The starting design is a nanobody (VHH) against a probable Fe(2+)-trafficking protein from Granulicella.

Target sequence: MDHMVFCTKYKAEMKGLPEPPFDSEFGQKIYKNVSEKAWGEWVERQKMLLNEYRLQPWTREAQEFLVEQMNEFFFGEGGALPKEYVAPK

Starting nanobody: QVQLVESGGGLVQAGGSLRLSCAASGFTLEYYLMYWYRQAPGKEREWVAAITTDEGSTEYADSVKGRFTISRDNAKNTVYLQMNSLKPEDTAVYYCYVLSLGNYWGQGTQVTVSA

Co-folded model of the target and the binder:
């Protein structure tokens, strides 16, 4: 019943998502390679990014930015913060 | 196919309450960041509330804090907006929104608050 993946972020076999999160090749890549746990952490990161940059998530610019950040978070080196991000003082 | 359907809107007097529902199909809503937005005539769409995968992680616009509560029932794949102490300024079409799986909005449900 559970979908098991080798999670690229945690480098371990873990429970994945119940369905692909996007109807695209990128969505299939996440479905096959990203655990439920890593996805939940991304959702929190997504909330932070939208709030920090005051993005309207339905805009093309916001969605392109979020896809870039998602790719880095799951498949990049340690989920680096975006270039535009400035930590609060 | 991803679909969001809002319901529960209506006409209510100031000080009253309504509970809106957003039924999701085509995806498991508990895995996504879910929002309520509203749009009054002649105004831009305004954020109202958000709920994450962690039910304890909710956020609200300042104009509705303490009066509105967003919640989720995962078994019913449904998000709710409990609206209390309604004011005429809350009159709007209310939409639920999910960013994931593309740019998906419901058709909206009208809330009208009379003085």
């Amino acid at each position: 019943m559970d979908h098991m993946v080798f999670c690229t972020k945690y480098k371990a076999e873990m429970k994945g998502l119940p369905e692909p999160p996007f109807d695209s090749e990128f969505g299939q890549k996440i479905y096959k390679n990203v655990s439920e746990k890593a996805w939940g952490e991304w959702v929190e990161r997504q909330k932070m990014l939208l709030n920090e940059y005051r993005l309207q998530p339905w805009t093309r610019e916001a969605q392109e930015f979020l896809v870039e950040q998602m790719n880095e978070f799951f498949f990049g080196e340690g989920g680096a913060l975006p270039k535009e991000y400035v930590a609060p003082k | 196919q991803v679909q969001l359907v809002e319901s529960g809107g209506g006409l209510v007097q100031a000080g009253g309450s309504l509970r809106l529902s957003c039924a999701a199909s085509g995806f498991t809503l508990e895995y996504y960041l879910m929002y309520w937005y509203r749009q009054a005539p002649g105004k831009e769409r305004e954020w109202v509330a958000a709920i994450t995968t962690d039910e304890g992680s909710t956020e609200y616009a300042d104009s509705v804090k303490g009066r509105f509560t967003i919640s989720r029932d995962n078994a019913k794949n449904t998000v709710y907006l409990q609206m209390n102490s309604l004011k005429p300024e809350d009159t709007a079409v209310y939409y639920c929104y999910v960013l994931s799986l593309g740019n998906y909005w419901g058709q909206g449900t009208q809330v009208t608050v009379s003085a």

Residues are numbered sequentially along each chain, not by an antibody scheme. All structures and effects on binding here are computed, not measured.

The nanobody lies across target helices and loops. In its CDR1, T28 hydrogen-bonds to target E19, while Y31 and Y32 cover target L17, P18, P21, E36 and W39. CDR2 makes polar contacts with target E44 and K47. In CDR3, L99 rests against target Q46, P57 and Q63, and L101 against target P21. Binder Y97 and N103 join framework Y37 and W105 around target W58.

## Mutant 1: L33I, S100L, N103S

The predicted binding outlook for L33I, S100L and N103S is negative. In the starting baseline, binder L33 leans on target K47, binder S100 makes only glancing contact, and binder N103 hydrogen-bonds to the backbone of target W58. The mutant cannot be placed reliably, so no one mutation can be blamed.

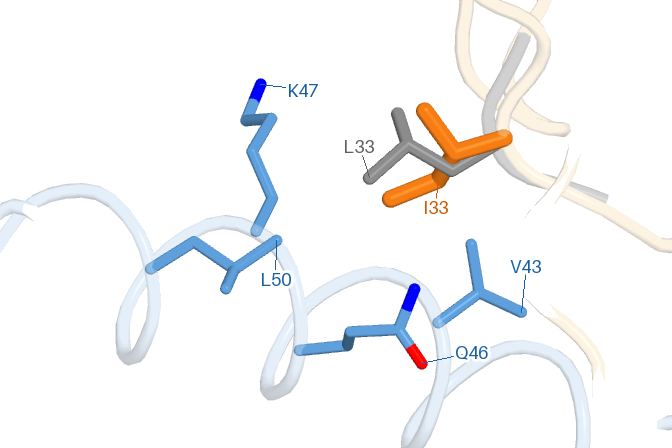
Binder L33I beside target V43, Q46, K47 and L50, with the old side chain gray, the new one orange and target residues blue. Each close-up shows one of several predicted models, with close polar atoms joined by dashes; only those that persist from model to model count as bonds in the text.

## Mutant 2: F27K, L33I, L101I

Following F27K, L33I and L101I, the complex is predicted to be far more stable. Binder F27 only grazed target E19, whereas K27 hydrogen-bonds to the backbone of target P21. Binder I33 keeps target K47 and adds V43. Position 101 moves from target P21 to F22, V67 and M70, a hydrophobic patch suited to an aliphatic side chain. Burying it may outweigh the two hydrogen bonds that CDR2 loses, though the mutations share the credit. All three enter the baseline.

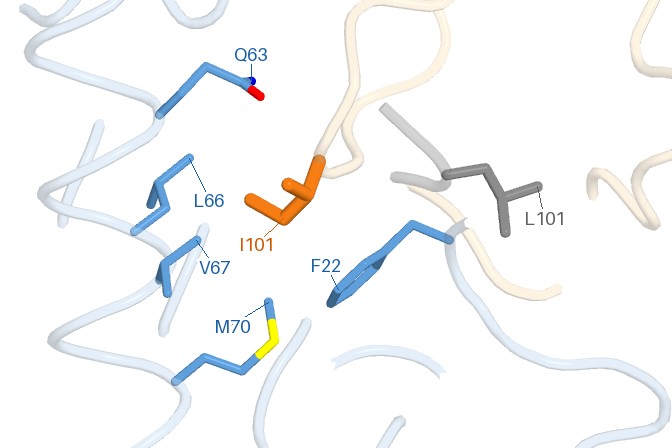
Binder L101I near target F22, Q63, V67 and M70, with the old binder laid onto the new pose.

## Mutant 3: Y31W

The binder is altered by Y31W in CDR1, and its modelled grip loosens. Tryptophan still covers target L17, P18 and E36, but lacks tyrosine's hydrogen bond to E36 and its packing against target W39. The hydroxyl-bearing ring probably suits this partly acidic site better than a larger ring does.

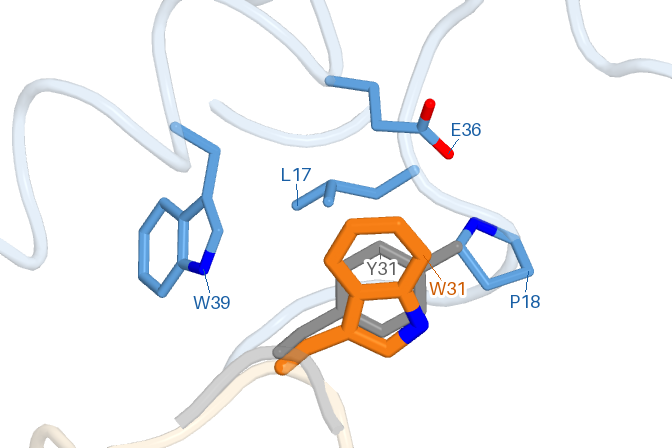
Binder Y31W among target L17, P18, E36 and W39.

## Mutant 4: S100Y

Predicted affinity with S100Y is severely compromised. In the baseline, this CDR3 serine hydrogen-bonds to the backbone of target P21, while its own backbone bonds to target Q63. The mutant has no dependable pose; plausibly, a bulky ring cannot fit where serine sits.

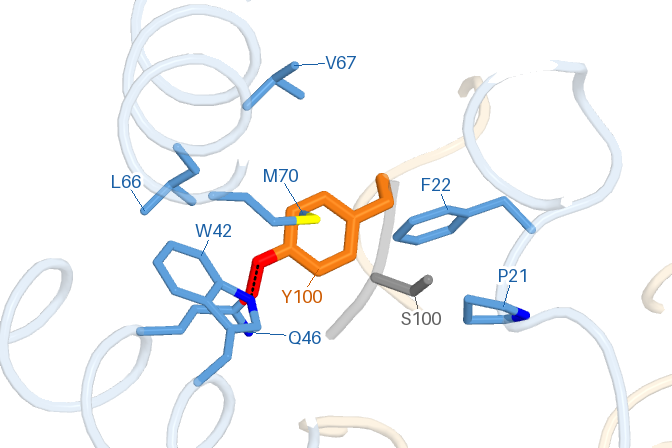
Binder S100Y near target P21, F22, W42 and M70.

## Mutant 5: T52N

T52N renders the binder stickier toward the target in the prediction. The CDR2 threonine lay against target K47, and asparagine instead hydrogen-bonds to target E44. Its amide reaches slightly farther and is a good donor to a carboxylate, which may explain the gain. Binder T28 also picks up target P18. T52N is carried forward.

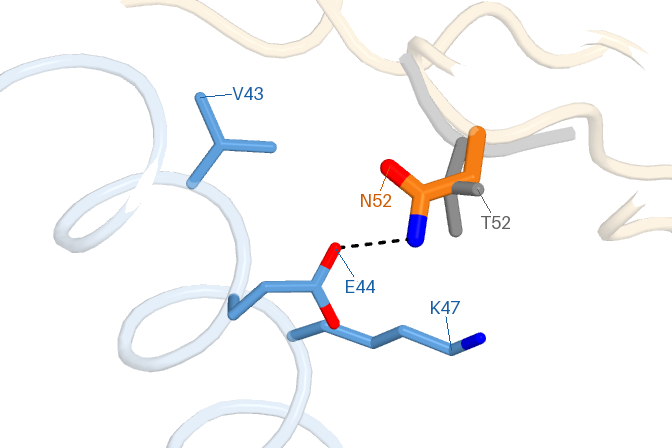
Binder T52N beside target V43, E44 and K47.

## Mutant 6: Y97S, G102E, Y104Q

Together, Y97S, G102E and Y104Q in CDR3 seem to hurt predicted binding badly. Binder S97 loses the ring's packing on target P57 and W58. Binder E102 trades glycine's backbone bond to target Q63 for contacts with F22 and D23, bringing two negative charges together. Position 104 stays peripheral. Lost packing and repulsion are both plausible causes.

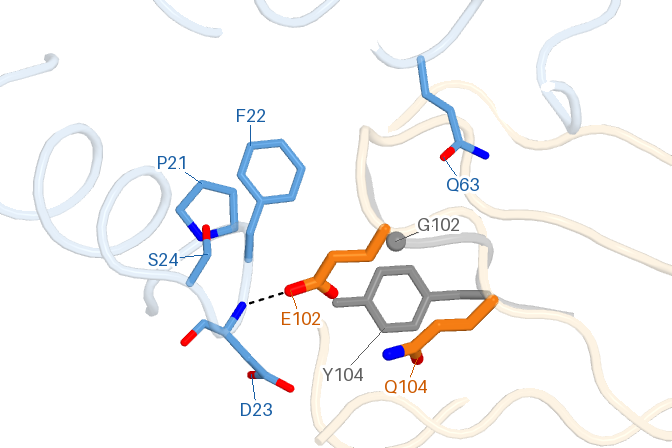
Binder G102E and Y104Q near target F22, D23 and Q63.

## Mutant 7: N52Q, Y97P, Y104M

For N52Q, Y97P and Y104M, the computed outlook is strongly negative. They replace the asparagine bonded to target E44, the ring on target P57 and W58, and a tyrosine skimming target F22 and D23. No trustworthy pose emerges. Proline may distort the strand entering CDR3, but its effect is not isolated.

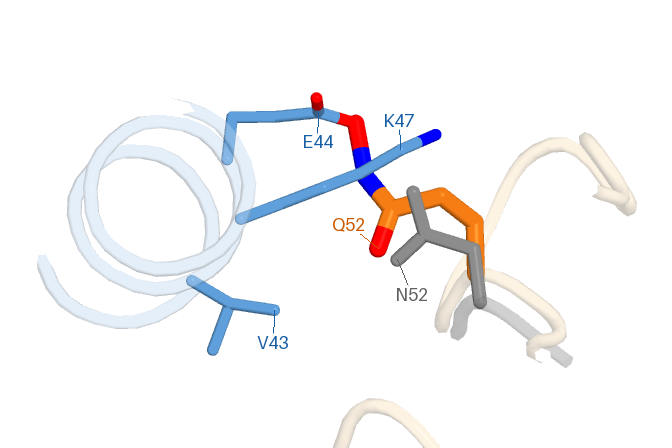
Binder N52Q beside target V43, E44 and K47.

## Mutant 8: K27L, Y31I, Y97F

After K27L, Y31I and Y97F, the complex is expected to be much less stable. Its arrangement is too uncertain to read contacts from. Chemically, leucine and isoleucine cannot supply the side-chain hydrogen bonds that binder K27 and Y31 make to target P21 and E36. Phenylalanine at binder position 97 removes only a hydroxyl.

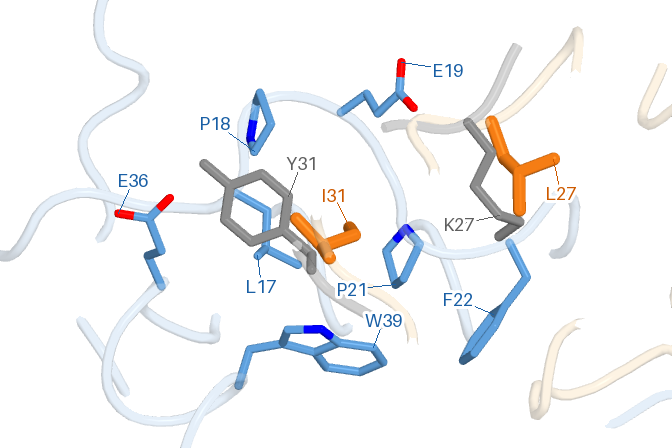
Binder Y31I and K27L near target P18, P21, E36 and W39.

## Mutant 9: N52T, D54T, I101L

With N52T, D54T and I101L, the modelled grip loosens greatly. Binder T52 still bonds to target E44, position 54 stays out of steady contact, and binder L101 still covers target F22, V67 and M70. Elsewhere, binder S100 loses its bond to target Q63, and binder Y35 leaves target P57. These shifts do not clearly explain so large a drop.

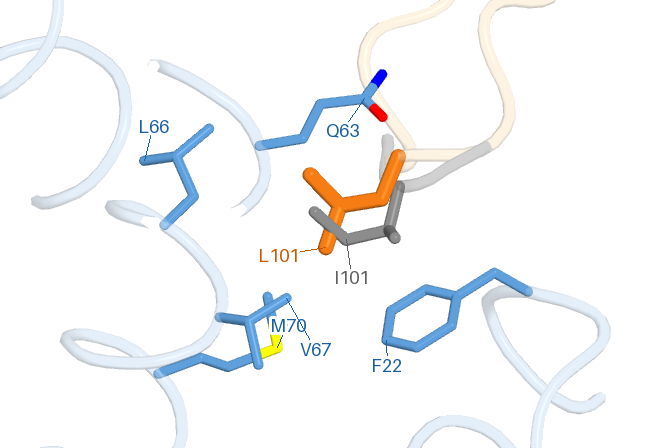
Binder I101L among target F22, Q63, V67 and M70.

## Mutant 10: Y31N, N52A, Y97I

Computed affinity for Y31N, N52A and Y97I is heavily compromised. Two of the binder's interface rings disappear, along with the amide that bonds to target E44. Weakening all three CDRs at once is a likely cause, although there is no reliable pose to confirm it.

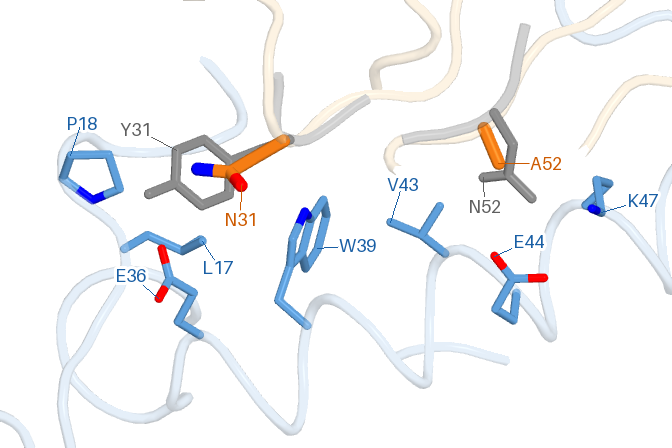
Binder Y31N and N52A near target E36, W39, E44 and K47.

## Mutant 11: E30K, I101L, N103S

E30K, I101L and N103S are predicted to make the binder far less sticky. Position 30 in CDR1 has no lasting contact either way. Binder L101 keeps target F22 and V67 but swaps M70 for F26. Binder N103 hydrogen-bonded to both target W58 and Q63, which the shorter serine hardly reaches. Either CDR3 change could be responsible.

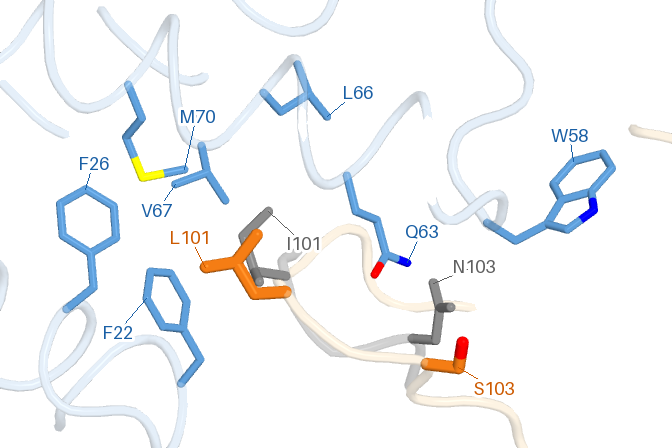
Binder I101L and N103S near target F22, F26, W58, Q63 and M70.

## Mutant 12: Y97D, S100E, G102S

Y97D, S100E and G102S appear very harmful to computed binding. Binder D97 lets go of target P57 and W58. Binder E100 touches target Q63, but the hydrogen bonds made by binder S100 and G102 vanish, as does that from binder N52 to target E44. Aspartate is probably a poor substitute for a ring on a nonpolar surface.

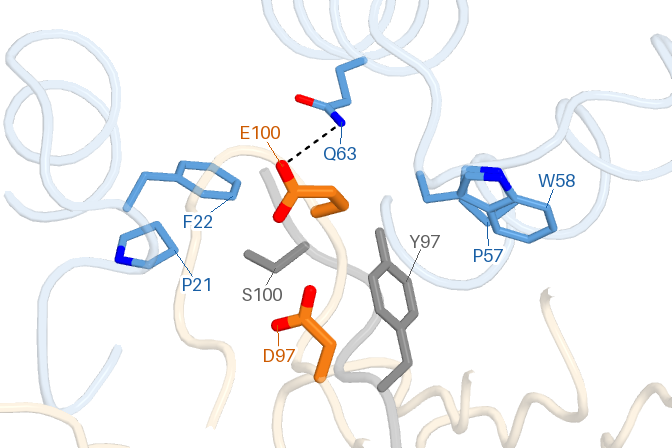
Binder S100E and Y97D near target P21, P57, W58 and Q63.

## Mutant 13: E30K, S57T, L99G

The predicted outlook for E30K, S57T and L99G is positive. Binder K30 makes no steady contact, and T57 in CDR2 only brushes target K47. Binder G99 gives up leucine's packing on target Q46, L50 and P57 for a backbone hydrogen bond to Q46. Nearby, binder Y97 gains bonds to target Q63 and the P57 backbone. Removing the side chain may let CDR3 settle closer, though L99G is not tested alone. All three join the baseline.

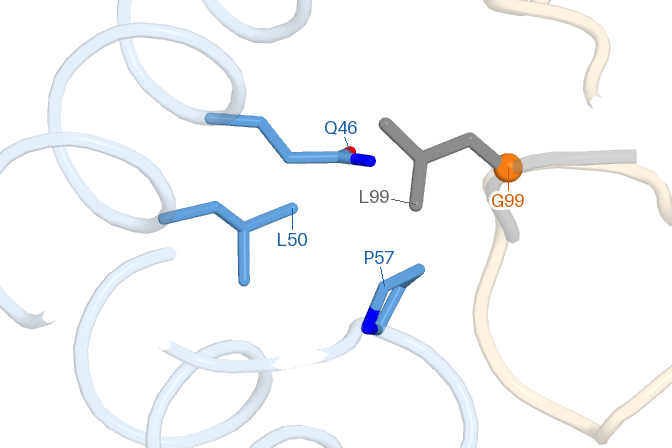
Binder L99G beside target Q46, L50 and P57.

## Mutant 14: Y31N, S100H, Y104H

Following Y31N, S100H and Y104H, the modelled complex is far less stable. All three binder positions make hydrogen bonds in the baseline, including Y104, which now lies on target F22 and bonds to target D23. The mutant's placement is uncertain, and the three effects cannot be separated.

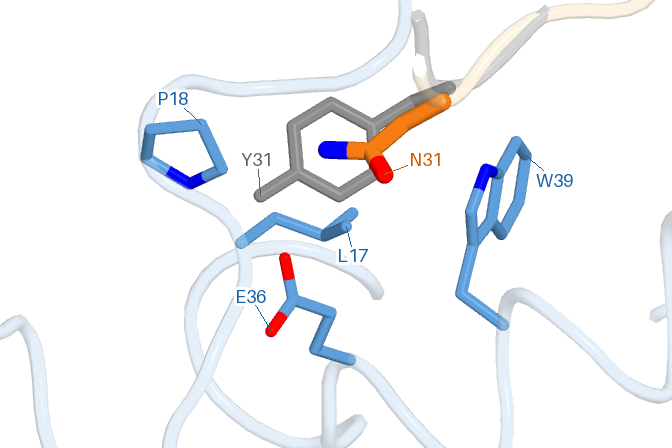
Binder Y31N among target L17, P18, E36 and W39.

## Mutant 15: G99L, I101F, N103S

The binder takes on G99L, I101F and N103S, and its predicted grip weakens sharply. Binder F101 touches the same residues as isoleucine, but L99 loses the bond to target Q46 and binder S103 disengages. Binder S100 and G102 also lose their hydrogen bonds, suggesting that added bulk, the missing asparagine or both unseat the loop.

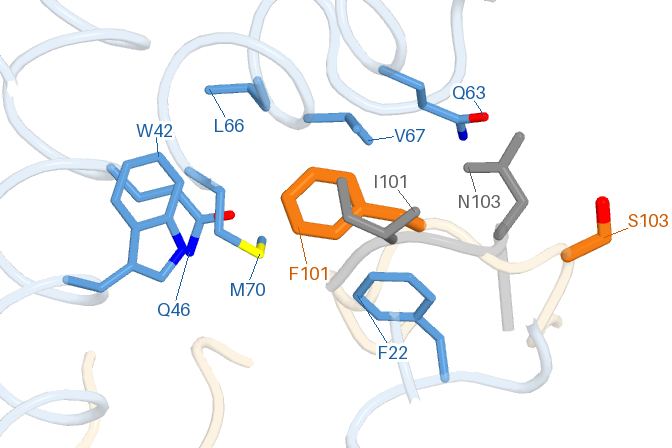
Binder I101F and N103S near target F22, Q63, L66, V67 and M70.

## Mutant 16: N52Y, T53F, S100L

Expected affinity falls steeply with N52Y, T53F and S100L. Each finds packing: binder Y52 on target K47, binder F53 on target G40 and V43, and binder L100 on target W39, Q46 and M70. However, positions 52 and 100 lose their hydrogen bonds, and the added nonpolar contact apparently does not compensate.

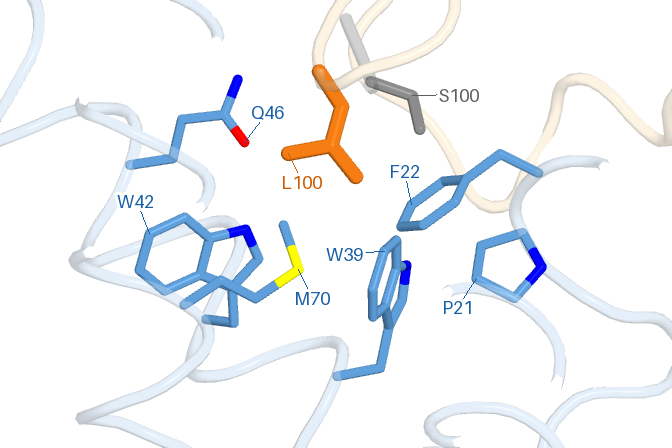
Binder S100L near target P21, W39, Q46 and M70.

## Mutant 17: Y32F, G99S, Y104W

Y32F, G99S and Y104W leave the binder much less sticky in the prediction. Binder F32 still lies on target P21 and W39, and binder S99 adds a bond to target Q46. Binder W104 keeps target F22 but loses the bonds to D23. Binder K27 shifts from target P21 to E19, P20 and D23, and binder Y97 loses its bond to target P57. Lost polar contacts or crowding at position 99 may be responsible.

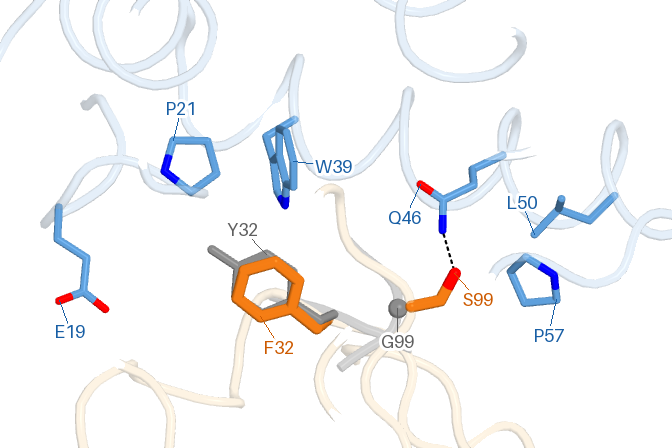
Binder Y32F and G99S near target P21, W39, Q46 and P57.

## The best design and what the target favors

Mutant 13 is the best overall and is predicted to bind far better than the start. It carries F27K, E30K, L33I, T52N, S57T, L99G and L101I.

Final sequence: QVQLVESGGGLVQAGGSLRLSCAASGKTLKYYIMYWYRQAPGKEREWVAAINTDEGTTEYADSVKGRFTISRDNAKNTVYLQMNSLKPEDTAVYYCYVGSIGNYWGQGTQVTVSA

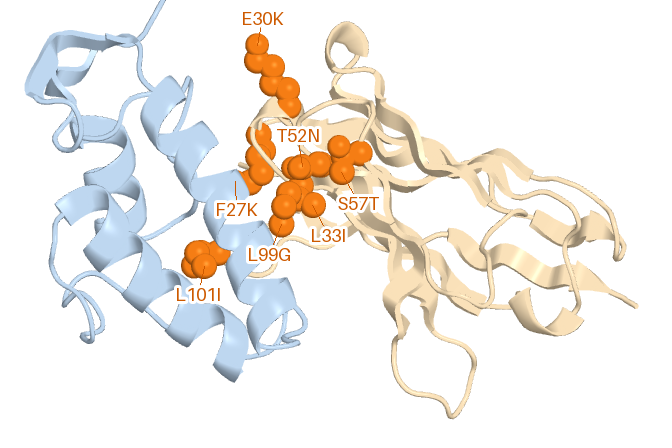
The final complex, with the target pale blue, the binder pale orange and side chains that differ from the start as orange spheres.

The predictions favor a closely seated CDR3, with isoleucine at 101 on the hydrophobic patch of target F22, L66, V67 and M70. Small binder residues flank it: G99, S100 and G102 hydrogen-bond to target Q46, P21 and Q63, largely through their backbones. Binder Y97 and N103 supply a ring and an amide to target W58 and Q63, with framework aromatics also around W58, and binder Y104 meets target F22 and D23.

Outside CDR3, single mutations support tyrosine over tryptophan at binder position 31 and asparagine over threonine at 52, as hydrogen-bond donors to target E36 and E44. Binder K27, a donor to the target backbone, and the aliphatic I33 are supported only as part of a group. There is little sign that binder K30 or T57 matters.

The predictions disfavor bulk at binder position 100. On the weaker evidence of combined mutations, they also disfavor removing the rings at 31 or 97, shortening N103, replacing I101 with leucine or phenylalanine, placing an acid beside target D23, and trading hydrogen bonds for larger nonpolar side chains.